# Nanobody mutations at the interface with HicA

The target is the HicA protein from Pseudomonadota.

Target sequence: MNGAQRKTLERVLSDPVNGNIVWARIESMLKSAGYRVIEGAGASVTFEFAGRRMTLHRPHPGKEALRYRVLAVREFIETAGIKP

Starting nanobody, numbered sequentially along the chain: QVQLQESGGGLVQPGGSLRLSCSASGSTFSIVLMGWYRQALGKQRELVANITSEGYTRYIDSVKGRFTISRDNAKNMVYLQMNSLKPEDTAVYFCNALVLLKGGRPGIYAYWGQGTQVTVSS

Structure prediction before any mutation:
Amino acid sequence: MNGAQRKTLERVLSDPVNGNIVWARIESMLKSAGYRVIEGAGASVTFEFAGRRMTLHRPHPGKEALRYRVLAVREFIETAGIKP
Amino acid sequence: QVQLQESGGGLVQPGGSLRLSCSASGSTFSIVLMGWYRQALGKQRELVANITSEGYTRYIDSVKGRFTISRDNAKNMVYLQMNSLKPEDTAVYFCNALVLLKGGRPGIYAYWGQGTQVTVSS
């Protein structure tokens, strides 16, 4: 993971929630952190880590993640080994 | 790997204060986030507060204005100052770290301390 990808990770984890992060940067950061990215139909993308999956739709037509995608990614990262 | 040790829990009266400390040891250079979760009897574990390596903080609404998280990067310590404590703050408090691992099994992994009991009661 390079410096820009680490900065993206910290922005995802920080308040206030930044919905203006370009989604491609979040996706690139997750790949570099070892998350598996599985292409779905249309704009669908699935992230897999340690047997857990999260499915989202890539933003279209815009490029920004929007708050709800950032929150979904944050929860997925932060709940590794937590949720029953 | 990272090991976490909590301290500072105890029994306190409503309106009182406690300061929790967490020491991180081991391969601490890969820590990207440290924080506190709590688990009350019969409830699920919930986030309380966390702090990034650059110092950005996050709190759940029920503790905002009463709790302050801080970090000493040189000592790999994180602190939770808990003021104006209420009975509903009674829980086991767990230190947490998110660690970025590279190499053989890359990923962002959560590490946990053993927990420290905080009891707020008359």

All structures and binding effects described here are predictions, not measurements, and may be mistaken.

## CDR2 and CDR1 near the target's Glu78 and Arg6

The first design carries Arg58His in the nanobody's CDR2. Arg58 forms a salt bridge with the target's Glu78 and lies against its Asp15 and Arg74, despite sharing the latter's charge. The variant scores below the starting nanobody, which remains the working design. No reliable binding arrangement emerges, possibly because histidine, shorter and mostly neutral, cannot maintain the salt bridge.

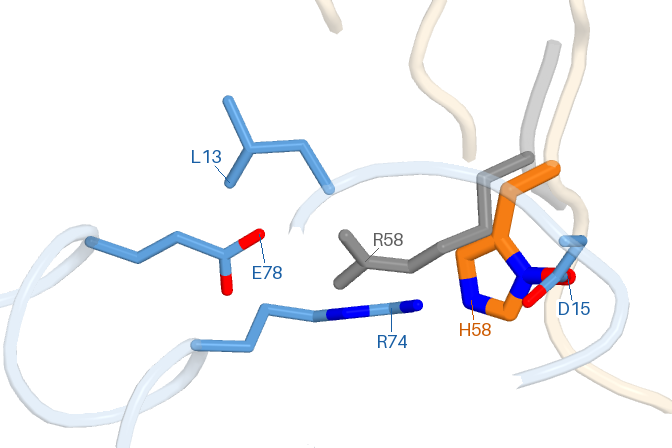
Arg58His beside the target's Asp15, Arg74 and Glu78, with the old side chain in gray, the new one in orange and target residues in blue. In every panel, a dashed line is a polar contact in that particular model; the text follows the consensus of the predictions, so the two can differ.

Ser30Asp/Val32Pro changes CDR1, where Ser30 has no lasting contact and Val32 rests on the target's Arg6 and Leu9. Predicted affinity increases, and both mutations are carried forward. Asp30 forms a salt bridge with Arg6, while Pro32 keeps the valine's partners. The binder's Thr52 gains contact with target Leu13, and its Gly107 loses a backbone hydrogen bond to target Ala33. The new charge pair and a stiffer loop are both plausible contributors.

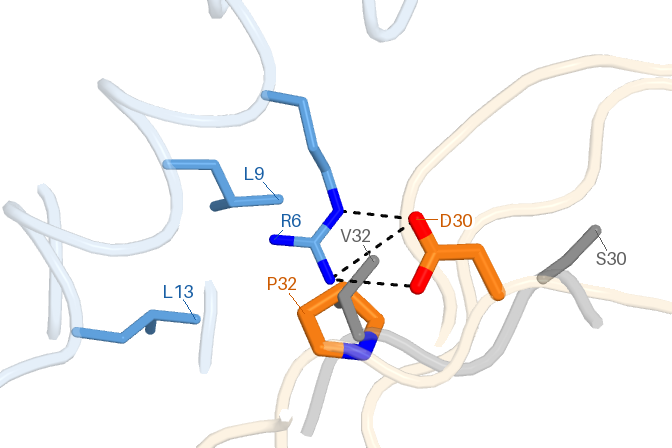
Ser30Asp/Val32Pro with the target's Arg6, Leu9 and Leu13.

Pro32Leu next puts a larger hydrophobic side chain where proline meets the target's Arg6 and Leu9. Predicted binding is far weaker, so proline stays. Leu32 touches Leu9 but not Arg6, and the binder's Thr52 parts from target Leu13. The site seems to suit proline's compact shape or constrained backbone better than added bulk.

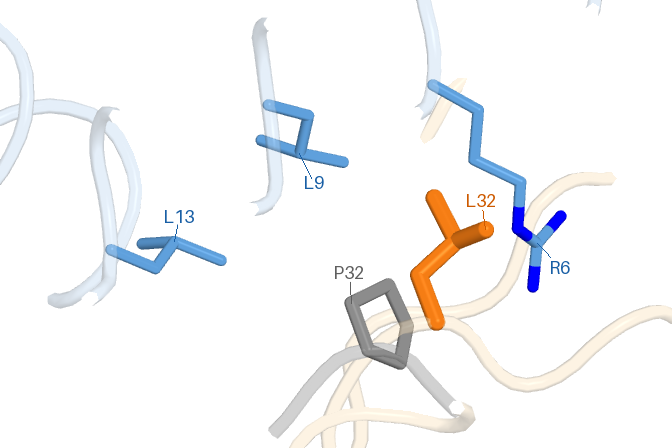
Pro32Leu with the target's Arg6, Leu9 and Leu13.

Ile31Val/Pro32Val shortens a residue that only grazes target Arg6 and again replaces the proline on Arg6 and Leu9. This design scores below the working design and is set aside. Val31 has no persistent partner, and Val32 retains only Leu9. The binder's Arg58 gains a salt bridge to target Asp15, but its Thr52 no longer nestles against Glu10 and Leu13. The resemblance to Pro32Leu points to the missing proline, although the mutations are not separated here.

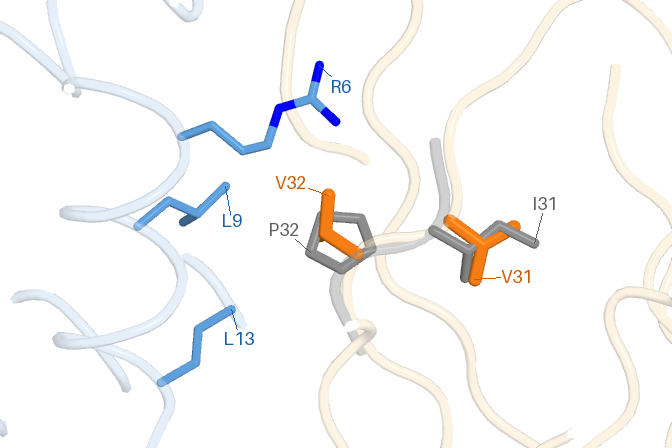
Ile31Val/Pro32Val with the target's Arg6, Leu9 and Leu13.

Asp30Glu adds one methylene group to the acid that pairs with target Arg6. Predicted affinity decreases sharply, and aspartate is retained. Glu30 still forms the salt bridge, and the binder's Leu98 gains target Ile77, but Pro32 comes away from Arg6 and Thr52 from target Glu10. The longer side chain probably preserves the charge pair at the expense of the surrounding fit.

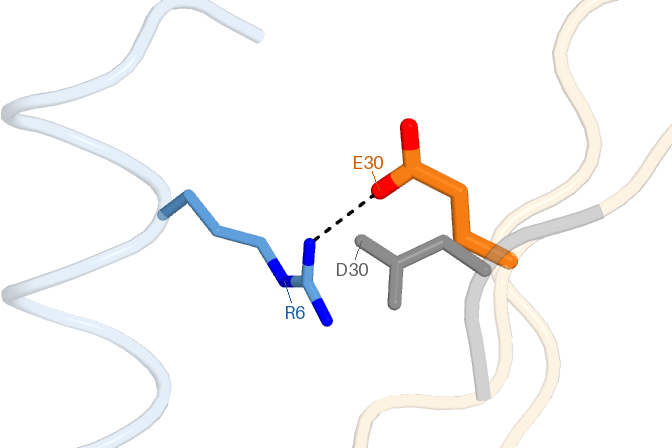
Asp30Glu with the target's Arg6.

## CDR2 and CDR3 around the target's Ser14 and Glu78

Ile31Val/Tyr56His combines the shortening of Ile31, at the fringe of target Arg6, with replacement of the CDR2 tyrosine that rests on target Ser14. Predicted binding is stronger, and this becomes the working design. His56 keeps the Ser14 contact and adds a hydrogen bond to target Glu10, while Val31 makes no consistent contact. A smaller polar ring may suit this polar patch, though a contribution from Val31 cannot be excluded.

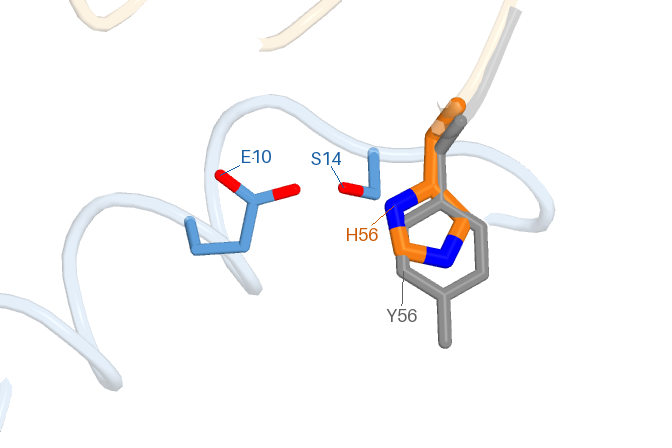
Tyr56His with the target's Glu10 and Ser14.

Arg58Gln/Leu100Glu alters the arginine that sits among the target's Asp15, Arg74 and Glu78, together with a CDR3 leucine touching its Met1. The design scores far below the working design and is dropped. The complex cannot be modelled with confidence. Glutamine has no charge to offer Glu78, and glutamate puts a charge at a hydrophobic contact, so either could be responsible.

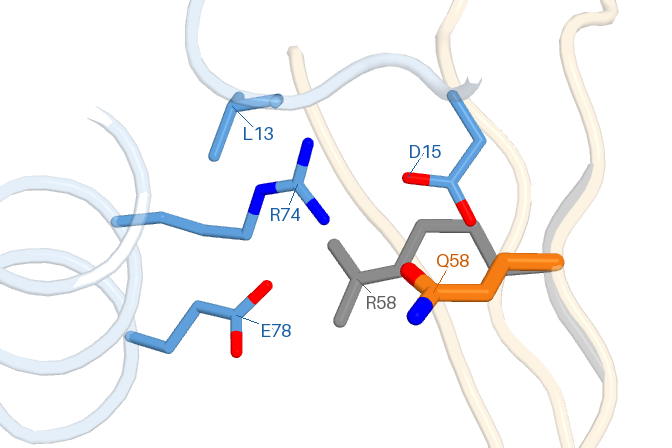
Arg58Gln laid onto the earlier design's pose, with the target's Asp15, Arg74 and Glu78.

In Arg58Leu/Leu98Val, the same arginine becomes hydrophobic, and CDR3 is trimmed where Leu98 contacts the target's Leu13, Ile77 and Glu78. Predicted binding is much weaker, and neither mutation is kept. The nanobody's placement is again uncertain. Leucine can form neither a salt bridge nor a side-chain hydrogen bond with Glu78, and the shorter valine may leave a gap nearby.

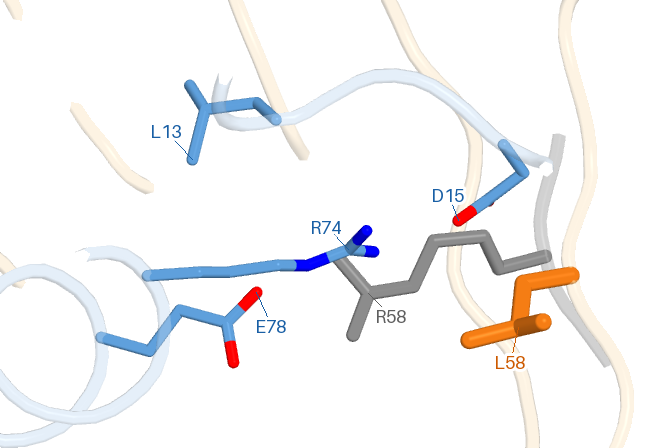
Arg58Leu with the target's Leu13, Asp15, Arg74 and Glu78.

His56Ser/Ala110Lys replaces the histidine that engages target Glu10 and Ser14, and a CDR3 alanine that only brushes target Glu78, Ala80 and Ile82. Predicted affinity increases, so both mutations join the working design. Ser56 stays on Ser14 and trades the Glu10 hydrogen bond for one to the backbone of target Asp15. Lys110 hydrogen bonds to the Glu78 backbone, and its own backbone pairs with that of target Gly81. The binder's Tyr109 and Tyr111 both gain target Lys83, while its Leu98 leaves Leu13. Lysine may suit the exposed carbonyls at the end of the target helix, but the gain could come from either site.

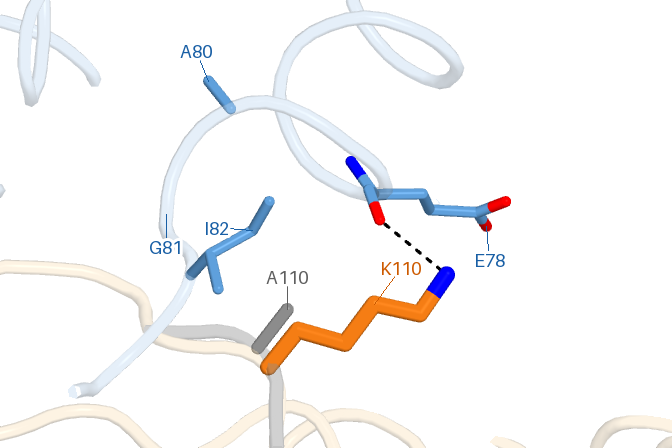
Ala110Lys with the target's Glu78, Ala80, Gly81 and Ile82.

## CDR3 and its neighbors at the target's termini

Lys102Gly removes a CDR3 side chain. Lys102 hydrogen bonds to the backbone of target Met1 in the starting complex, but has no regular partner in the working design. The variant scores above the working design and takes its place. Gly102 likewise makes no lasting contact, yet the backbone hydrogen bond between binder Gly107 and target Ala33 returns. The benefit is probably indirect, with glycine letting the loop bend into a more favorable shape.

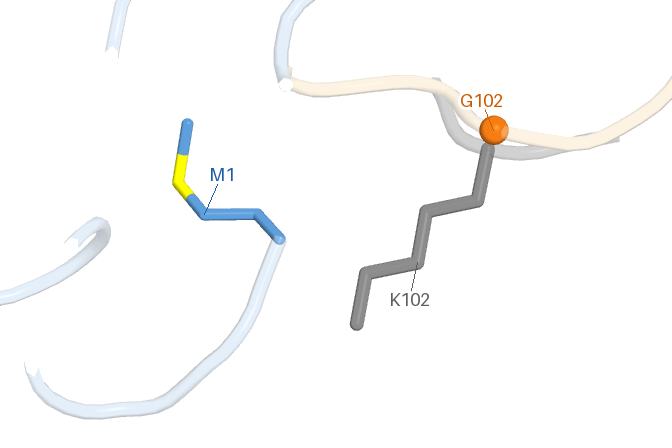
Lys102Gly with the target's Met1.

Ser56Tyr/Lys110Asn changes the serine that touches target Ser14 and bonds to the Asp15 backbone, along with the lysine bonded to the Glu78 backbone. Predicted binding is weaker, leaving serine and lysine in place. Tyr56 keeps only Ser14, and Asn110 bonds instead to the backbone of target Ile77 and Ala80. The binder's Leu33 and Leu98 both pick up target Leu13. The lost Asp15 bond or the removal of lysine's reach and charge may outweigh these additions.

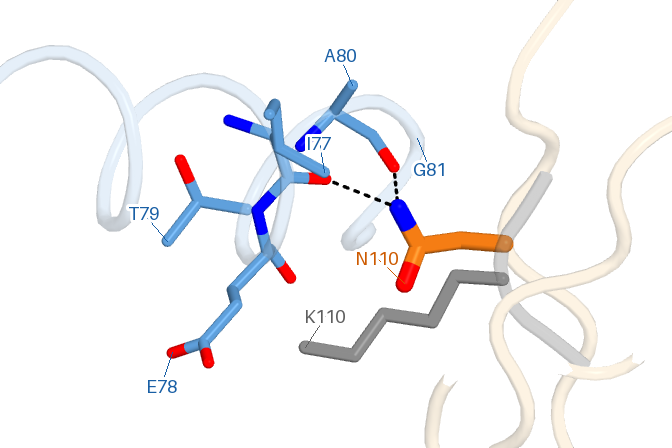
Lys110Asn with the target's Ile77, Glu78, Ala80 and Gly81.

## CDR1 on the target's first helix, and the base of CDR3

Asp30Ser/Pro32Val restores the starting residues in place of the aspartate paired with target Arg6 and the proline lying on Arg6 and Leu9. Predicted affinity decreases greatly, and the working design is unchanged. Ser30 offers Arg6 a hydrogen bond instead of a salt bridge, and Val32 touches Leu9 and target Leu13 but not Arg6. The binder's Ser53 also loses its hydrogen bond to Arg6. This suggests that the aspartate and proline help organize several contacts around that arginine.

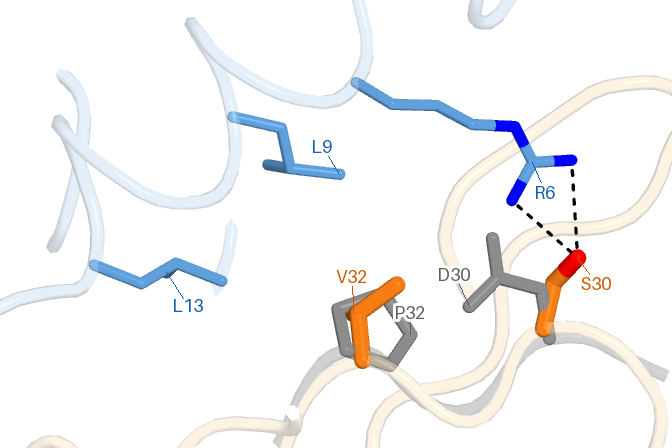
Asp30Ser/Pro32Val with the target's Arg6, Leu9 and Leu13.

Pro32Glu/Tyr111Trp places an acid at the proline's site on target Arg6 and Leu9, and enlarges the tyrosine lying against target Lys83 and Pro84. It scores far below the working design and is discarded. Glu32 forms a salt bridge with Arg6 and still touches Leu9, while Trp111 keeps only Pro84. The binder's Ser53 loses its bond to Arg6, and its Leu33 leaves target Glu78. An extra charge pair apparently cannot offset the loss of proline, the larger ring, or both.

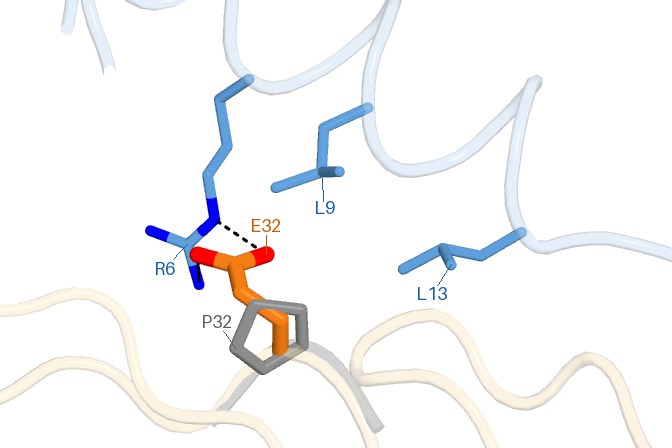
Pro32Glu with the target's Arg6, Leu9 and Leu13.

## CDR3 at the target's Ala33 and Phe49, with adjoining loops

Tyr109Trp enlarges the CDR3 aromatic residue that covers the target's Phe49, Ile82, Lys83 and Pro84. Predicted affinity is essentially unchanged, and tyrosine remains. Trp109 keeps Phe49 and Ile82 but exchanges Lys83 and Pro84 for target Ala50 and Gly81. This surface appears to accept either ring, with gains and losses roughly balancing.

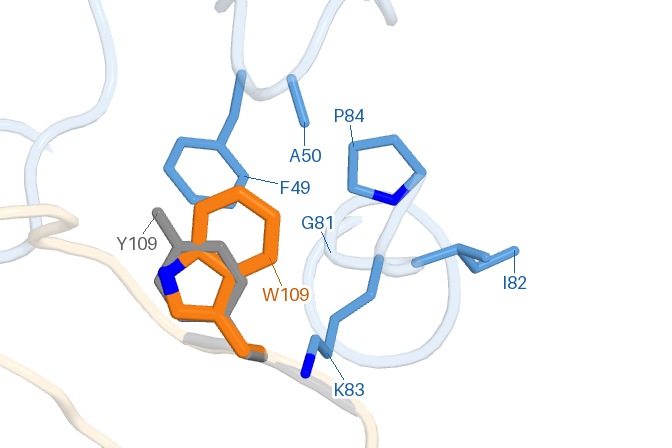
Tyr109Trp with the target's Phe49, Ala50, Gly81, Ile82, Lys83 and Pro84.

Val31Ile/Pro106Asn alters two peripheral residues: Val31 just reaches target Arg6, and Pro106 skims target Ala33, Gly34 and Phe49. The design scores about level with the working design and is not adopted. Ile31 remains at the edge of Arg6, Asn106 has no stable partner, and the binder's Ile108 loses contact with target Tyr35. Both positions seem tolerant, unless their effects cancel.

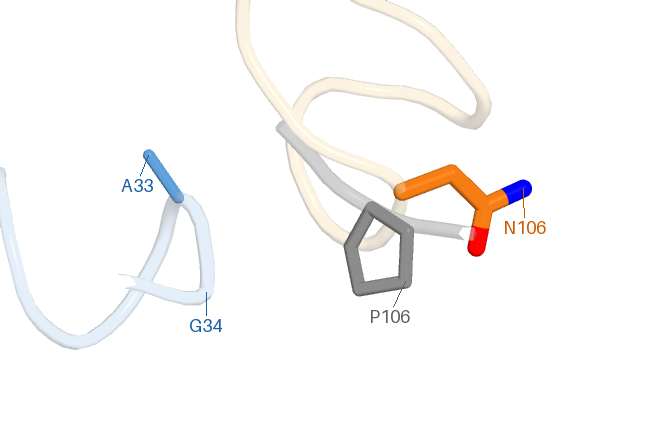
Pro106Asn with the target's Ala33 and Gly34.

Arg105Lys/Ile108Lys exchanges an arginine with no persistent target contact and an isoleucine seated among the target's Leu9, Ala33, Tyr35 and Ile77. Predicted binding is far weaker, so both mutations are rejected. No dependable model of the complex results. Burying a charge in that hydrophobic pocket is the likelier cause, since the change at 105 is conservative, but neither mutation is tested alone.

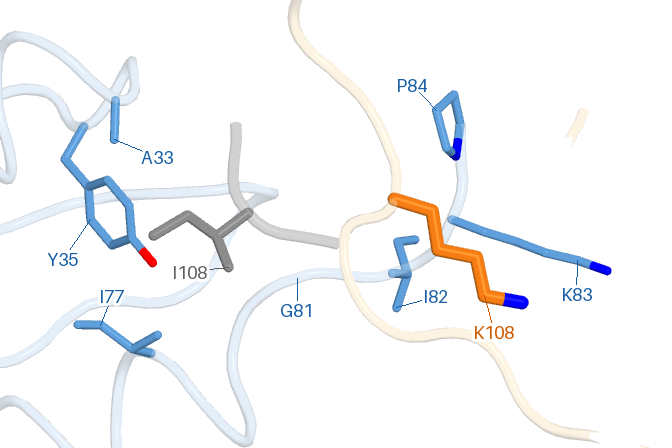
Ile108Lys laid onto the earlier design's pose, with the target's Ala33, Tyr35 and Ile77.

## CDR2 and CDR3 at the target's Glu78, Arg6 and Ala33

Arg58Asn/Leu98Ile changes the arginine that pairs with target Glu78 beside Asp15 and Arg74, and the leucine that also leans on Glu78. Predicted affinity decreases steeply, and the working design stands. Asn58 hydrogen bonds to Asp15 but no longer reaches Glu78. Ile98 and the binder's Leu33 both shift from Glu78 to target Leu13, while its Thr52 loses Leu13 and a hydrogen bond to Glu10. As with the other replacements of Arg58, the missing salt bridge is a likely cause, though Ile98 may add to the loss.

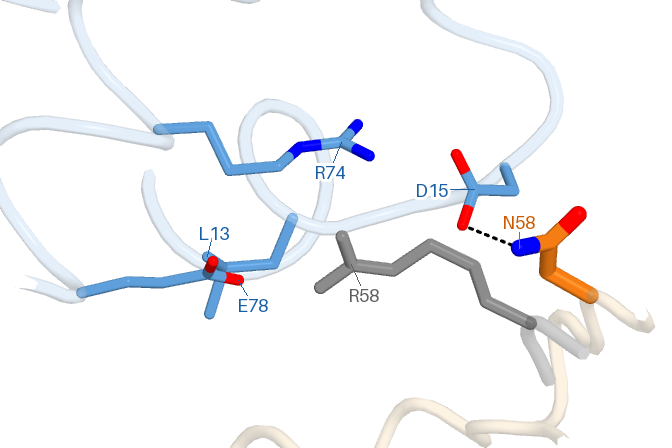
Arg58Asn with the target's Leu13, Asp15, Arg74 and Glu78.

Ser53Asp/Gly107Glu introduces acids at the serine that hydrogen bonds to target Arg6 and the glycine whose backbone pairs with target Ala33. The result scores far below the working design and is not carried forward. Its position on the target is unresolved. Asp53 might pair with Arg6, but it would crowd negative charge near binder Glu54 and target Glu10. A side chain at 107 could also disturb the close backbone approach to Ala33.

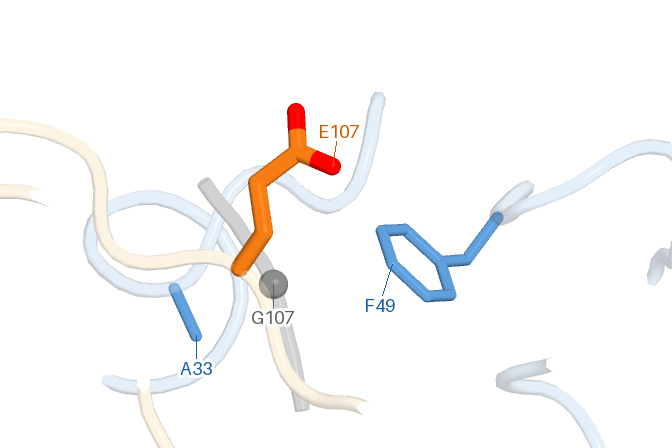
Gly107Glu laid onto the earlier design's pose, with the target's Ala33 and Phe49.

## What the predictions favor against HicA

The best design overall is the one obtained with Lys102Gly, carrying Ser30Asp/Ile31Val/Val32Pro/Tyr56Ser/Lys102Gly/Ala110Lys relative to the start. It scores far above the starting nanobody, and its interface is modelled with confidence.

Final sequence: QVQLQESGGGLVQPGGSLRLSCSASGSTFDVPLMGWYRQALGKQRELVANITSEGSTRYIDSVKGRFTISRDNAKNMVYLQMNSLKPEDTAVYFCNALVLLGGGRPGIYKYWGQGTQVTVSS

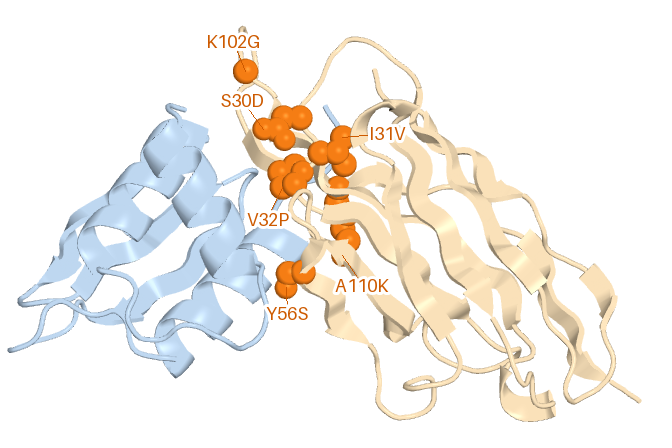
The whole final complex, with the target in pale blue, the binder in pale orange and side chains that differ from the start as orange spheres.

At the target's first helix, the predictions favor a short acid at binder position 30 to pair with Arg6, and proline at 32 against Arg6 and Leu9. In CDR2, Thr52 and Ser53 supply hydrogen bonds to target Glu10 and Arg6, and a small polar residue at 56 appears to suit Ser14 and Asp15. The long, positive Arg58 is favored opposite target Glu78: every design that replaces it has weaker predicted binding.

In CDR3, the predictions favor hydrophobic Ile108 in the pocket formed by target Leu9, Ala33, Tyr35 and Ile77, and tyrosine or tryptophan at 109 over Phe49. Glycine at 102 seems to help Gly107 pair with the Ala33 backbone, and Lys110 reaches the backbone of target Glu78. Binder positions 31 and 106 appear more permissive.

The changes to avoid are lengthening Asp30, replacing Pro32 or Arg58 and, on the less direct evidence of paired mutations, putting charges at 108 or at 53 and 107. In these models, keeping or adding a salt bridge is not enough when the contacts around it are disturbed.